# Editing a minibinder against FliT

The target is the flagellar protein FliT from Pseudomonadaceae.

Target sequence: MSISALRFEELGRALREALTRQEWDAIAELDVQVSALLGEAAADEAGVDQVLRQQLEDLVHLYAQLQQDSRAERERLTLELTRLNQSKQAASAYKPLD

Starting binder: PPSPGEASAEERKEVKELIEKIKDLRRPIAKEKAFADWLIARHFNGAKVTEEDLQRADDEIDAEIDAE

Structure prediction before any mutation:
């Protein structure tokens, strides 16, 4: 197993744990580390092996899940903020205008 | 005897493609975070959020992320 494959495995595990806990700040920090490691792996052709390929495949699936969960979180926020705006508007209609 | 342990040209290509795929997936994730941050900021500033504002913010965030 290459050093890159081990590092990707560790980052993938940390990302999955952060996603389970809905820790979006931690996810953002781990994503930066993934970006740096991707750059290192792209530059290191000698470190390519089948284990690295498998870890990158696993990471693709994790990032696809992250994309879906990120979209779901944004949708949740949109609905929550729309509901709050409607409540504010209704309250203004009943109160004297300022 | 067969070459030991060295990645084939096909394996190197597959790894490069996987790296690019992850980079591509990172862009929509960054977009969703930027949009969520934009929504929260609009709410705290008391601004109304209309469907036109959402579409305009979506387009502007895409342009900013693509410009990187």

All structures and outcomes here are computed, and none is measured.

## Trial 1: A47G

Does the binder need the methyl group of Ala47, a loop residue that just grazes the target's Asn85? With glycine there, predicted binding is essentially unchanged, and the parent (the best design so far) stays. Gly47 grazes Asn85 too, so the methyl seems to add little in this design.

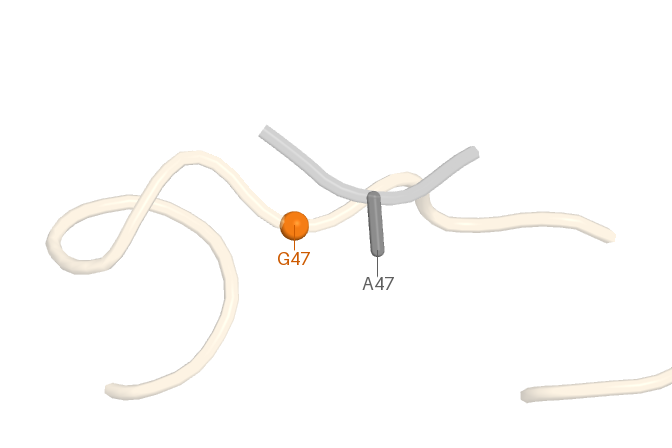
A47G, with no target residue near enough to draw; close-ups show the old side chain in gray, the new in orange and target residues in blue. The close-ups each come from a single predicted structure, whose polar contacts are dashed; the text counts only contacts that most of the models share.

## Trial 2: L25D

Can aspartate replace Leu25, which rests on the target's Val60 and Tyr63 from the binder's first helix? Predicted affinity is lower, and the edit is dropped. Asp25 keeps Tyr63 but loses Val60. A short, charged side chain is probably a poor cover for this hydrophobic surface.

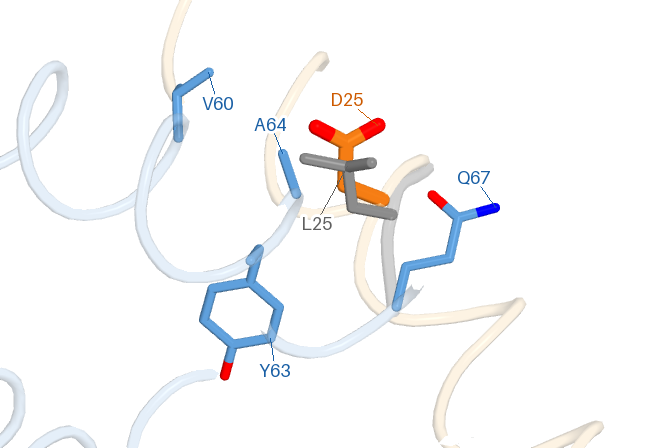
L25D beside the target's Val60, Tyr63, Ala64 and Gln67.

## Trial 3: D58F

Asp58, in the binder's second helix, has no stable contact with the target, so what does phenylalanine do there? Predicted binding is improved, and this design becomes the parent. Phe58 makes no lasting contact either, and the binder's His43 leaves the target's Leu81. The contacts do not explain the gain.

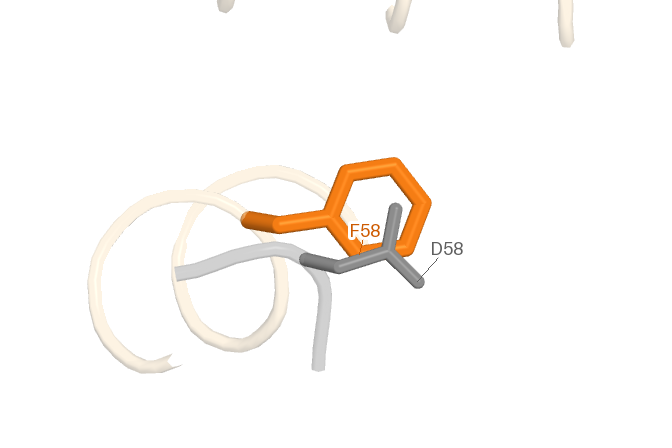
D58F, with no target residue close enough to show.

## Trial 4: A7L

What happens when Ala7, a binder loop residue lying against the target's Val48, grows into leucine? The design scores about level with the parent, which is retained. Leu7 reaches the target's Asp49 and Gln50 as well as Val48, but these polar neighbours may offer little to a hydrophobic side chain.

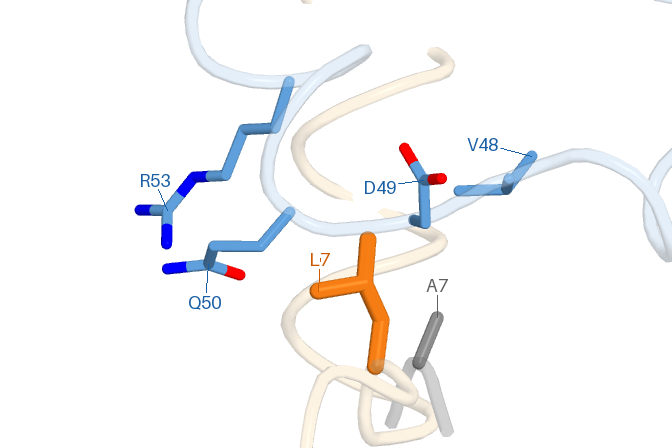
A7L with the target's Val48, Asp49, Gln50 and Arg53.

## Trial 5: K33G

Lys33, in the binder's first helix, only brushes the target's Trp24, Asp25 and Ala28. Can glycine take its place? Predicted affinity is far lower, so lysine stays. Gly33 has no consistent contact with the target. Glycine tends to destabilize helices, and the edit also removes a positive charge near the target's Asp25; either could contribute.

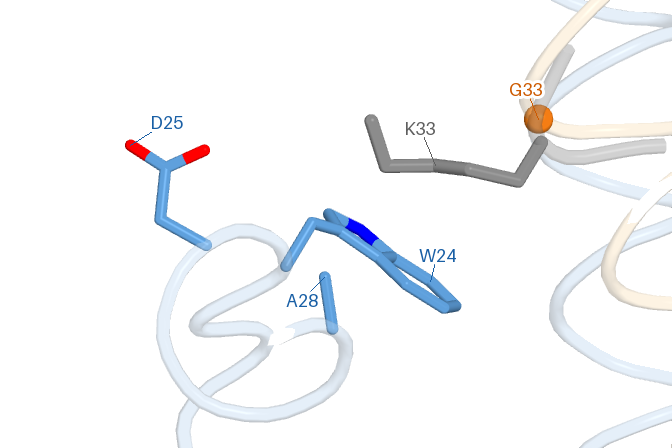
K33G opposite the target's Trp24, Asp25 and Ala28.

## Trial 6: I22L

Is leucine interchangeable with the binder's Ile22, which nestles among the target's Leu38, Leu59, Val60 and Tyr63? The swap is expected to hurt and is not kept. Leu22 holds those contacts and adds Leu56, but farther along the helix, the binder's Leu25, Ile29 and Glu32 lose Ala64, Gln67 and Arg71 respectively. Leucine's different branching may shift how the helix sits.

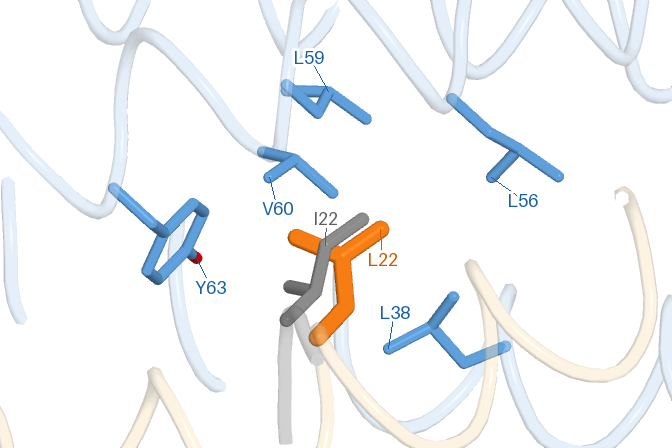
I22L among the target's Leu38, Leu56, Leu59, Val60 and Tyr63.

## Trial 7: A36K

Ala36, in the binder's first helix, lightly touches the target's Arg74 and Leu77. How does lysine fare there? It scores below the parent and is set aside. Lys36 forms a salt bridge with the target's Glu73 and lies against Leu77, yet the binder loses contacts with Ala64, Gln67 and Arg71. Fitting in the long side chain may cost more than the bridge returns.

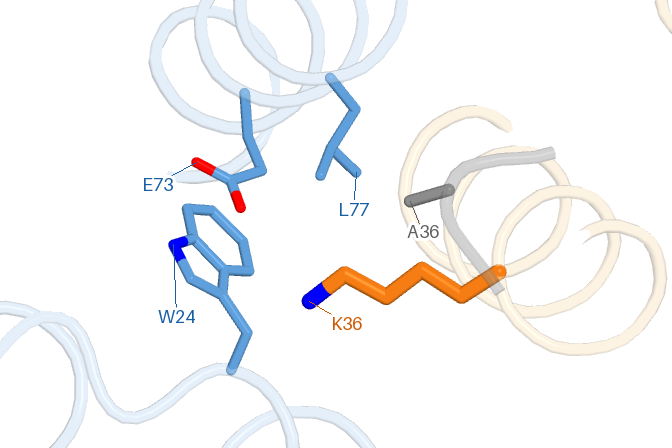
A36K near the target's Trp24, Glu73 and Leu77.

## Trial 8: E32T

The binder's Glu32 lies against the target's Ser70 and forms salt bridges with Arg71 and Arg74. What does threonine do in its place? Predicted binding is reduced, so glutamate remains. Thr32 hydrogen-bonds to the backbone of Ser70 and touches Glu73 and Arg74, while the binder's Asp62 picks up a bridge to Arg74. These apparently cannot replace a negative charge placed right by the arginines.

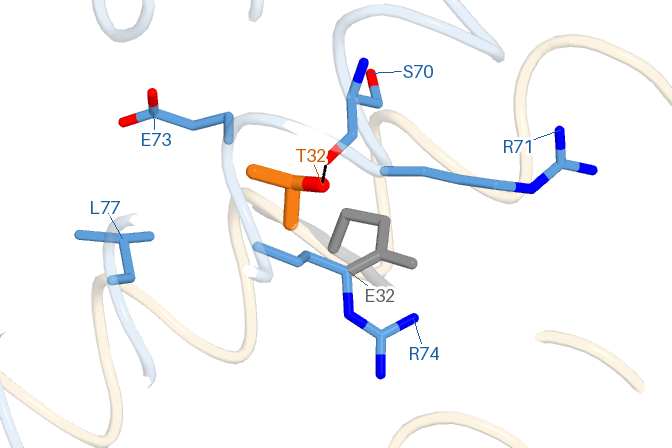
E32T with the target's Ser70, Arg71, Glu73, Arg74 and Leu77.

## Trial 9: I29N

Can asparagine stand in for the binder's Ile29, which presses against the target's Tyr63, Leu66 and Gln67? The design scores far below the parent and is discarded. It has no reliably modelled position on the target, so new contacts cannot be read. The likely cause is a polar amide replacing hydrophobic packing in the middle of the interface.

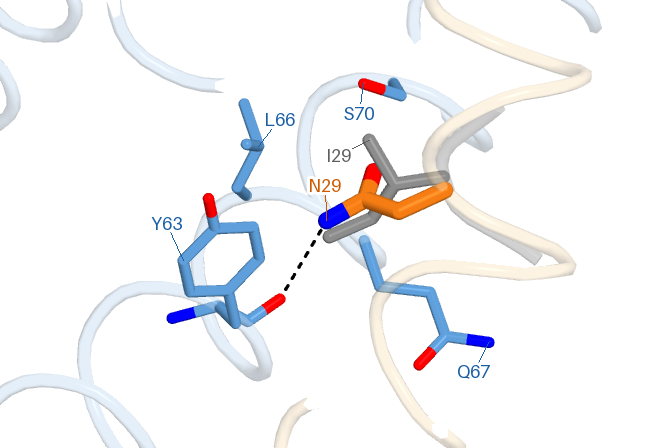
I29N by the target's Tyr63, Leu66, Gln67 and Ser70.

## Trial 10: A36E

What if the binder's Ala36, in light contact with the target's Arg74 and Leu77, becomes glutamate? Predicted affinity falls sharply, and the parent stands. The binding arrangement is too uncertain to interpret. Since lysine also fares poorly here, the site may dislike long side chains of either charge, with repulsion from the target's Glu73 a possible added cost for glutamate.

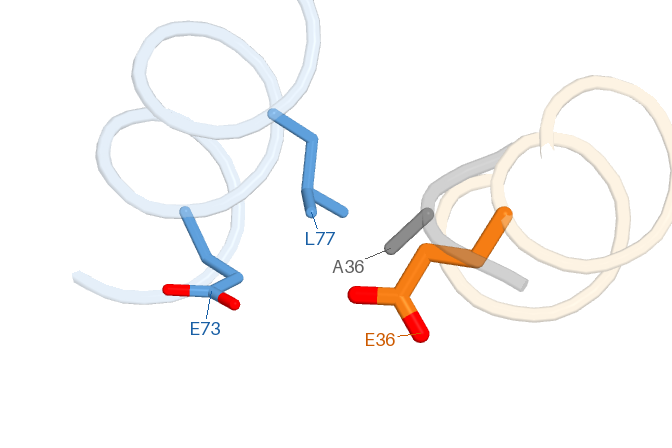
A36E next to the target's Glu73 and Leu77.

## Trial 11: K16R

Lys16, in the binder's first helix, makes no persistent contact with the target. Does arginine behave differently? Predicted affinity is higher, and the edit joins D58F in a new parent. Arg16 lies against the target's Glu45 and forms a salt bridge with it. Its longer reach and broad guanidinium group probably engage the carboxylate more readily than lysine's amine does.

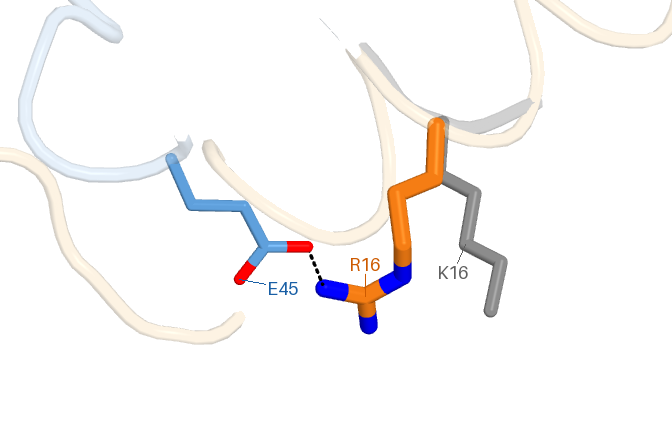
K16R and the target's Glu45.

## Trial 12: K21L

The binder's Lys21 leans on the target's hydrophobic Val60, so how does leucine compare? Predicted binding is greatly reduced, and lysine is retained. Leu21 still meets Val60, while elsewhere the binder gains some packing and loses contacts with Ala64, Leu77 and Thr78. These shifts do not clearly explain so large a drop. Lysine's charge may matter, as this edit takes it away from a target rich in acidic residues.

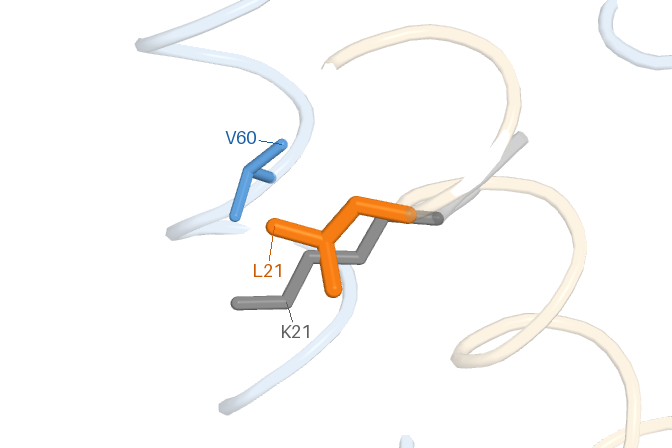
K21L against the target's Val60.

## Trial 13: E32K

In the current parent, Glu32 touches the target's Ser70 and Arg71 and forms a salt bridge with Arg74. What follows from reversing its charge with lysine? The edit is expected to hurt badly and is dropped. Lys32 only skims Arg74, and the binder's Phe35 loses that residue too. Repulsion from the arginines is the likely reason, consistent with the smaller penalty for neutral threonine.

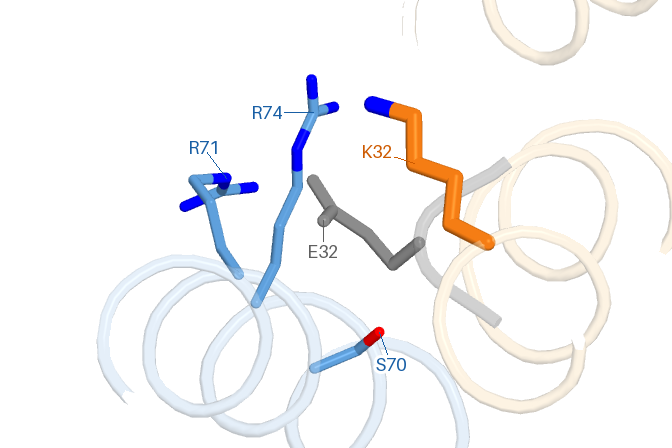
E32K facing the target's Ser70, Arg71 and Arg74.

## Trial 14: H43I

His43, near the end of the binder's first helix, rests on the target's Leu84. What does isoleucine make of this spot? It is expected to help, and is carried forward with D58F and K16R. Ile43 contacts the target's Leu77, Glu80, Leu81 and Leu84, and the binder's Leu39 gains Leu81. An aliphatic side chain probably suits this leucine-rich stretch better than a polar ring.

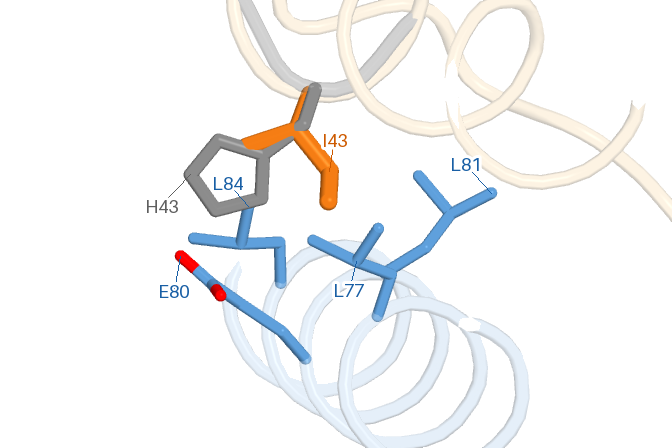
H43I with the target's Leu77, Glu80, Leu81 and Leu84.

## Trial 15: A47G

The binder's Ala47 now brushes the target's Leu81, Asn85 and Lys88. How does glycine fare in this parent? It scores below alanine, which stays. Gly47 grazes only Asn85, and the binder's Arg16 and Lys33 lose their salt bridges to Glu45 and Asp25. The methyl may matter more now that the loop has more target residues beside it. The same edit is neutral in trial 1, so its effect seems to depend on the surrounding design.

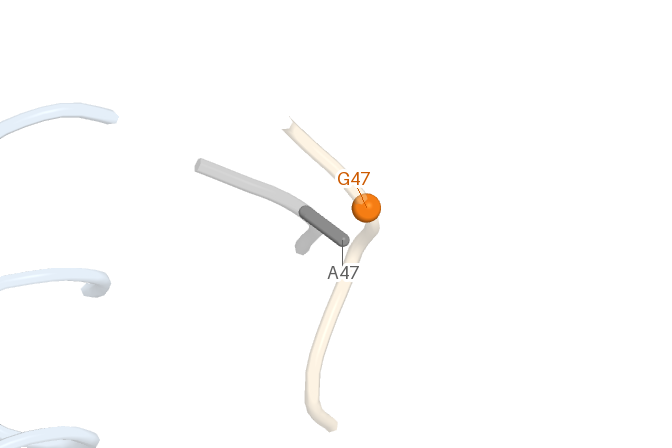
A47G, with the old binder laid onto the new pose and no target residue near enough to draw.

## Trial 16: A36S

Can serine, close to alanine in size, replace the binder's Ala36 at the edge of the target's Arg74 and Leu77? Predicted affinity is lower, and the parent is kept. Ser36 faintly touches these residues and Glu73, while the binder's Leu39 loses Leu81 and Phe58 loses Arg74. Size alone cannot account for all the results here. Alanine probably suits because it is small, nonpolar and helix-forming at once.

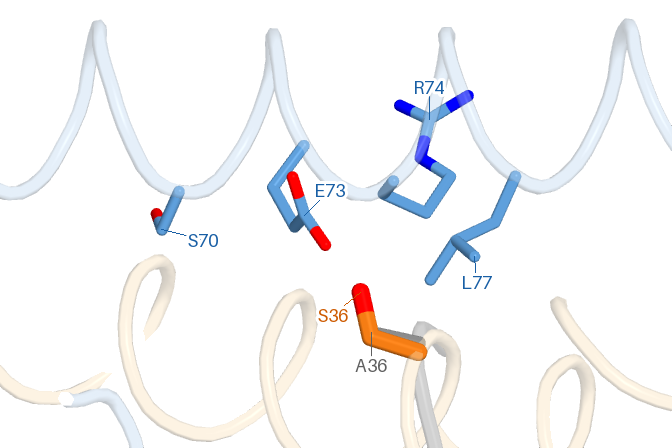
A36S near the target's Ser70, Glu73, Arg74 and Leu77.

## The final design

The best design comes from trial 14 and carries D58F, K16R and H43I. It scores far above the starting binder, and its interface is predicted with confidence.

Final binder: PPSPGEASAEERKEVRELIEKIKDLRRPIAKEKAFADWLIARIFNGAKVTEEDLQRAFDEIDAEIDAE

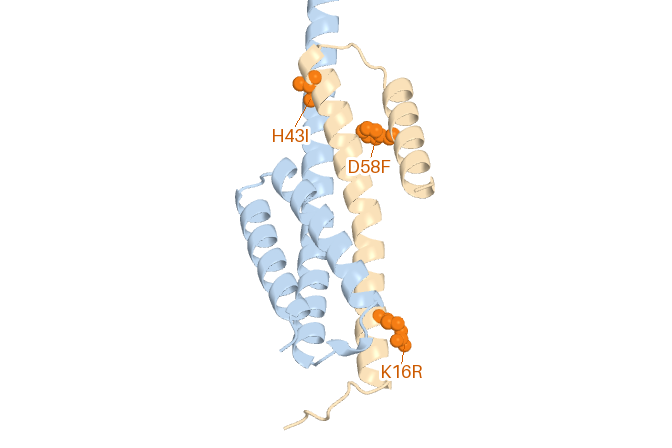
The final complex, with the target in pale blue, the binder in pale orange and side chains that differ from the start as orange spheres.

## What FliT wants from a binder

The predictions favor a long helix with a closely fitted hydrophobic face. The binder's Ile22, Leu25 and Ile29 cover the target's surface around Tyr63, preferring isoleucine to leucine at 22 and nonpolar side chains at 25 and 29. Ile43 joins Leu39 on the leucine-rich patch around the target's Leu81. The binder's Val15, Leu18 and Ile19 extend the face, though no trial tests them. Phenylalanine is favored at 58 and touches the target's Arg74 in the final model, but the reason for its original gain is unclear.

Around this core, the predictions favor complementary charges: the binder's Glu32 by the target's Arg71 and Arg74, Arg16 by Glu45, and Lys33 by Asp25. They also favor keeping the binder's Lys21, Ala36 and, in the final design, Ala47.

The changes to avoid, by these predictions, are polar side chains in the core, loss or reversal of the charge at 32, glycine at 33, leucine at 21, and charged or polar replacements at 36. Extra contacts alone, as with Leu7, Leu22 and Lys36, do not ensure higher predicted affinity.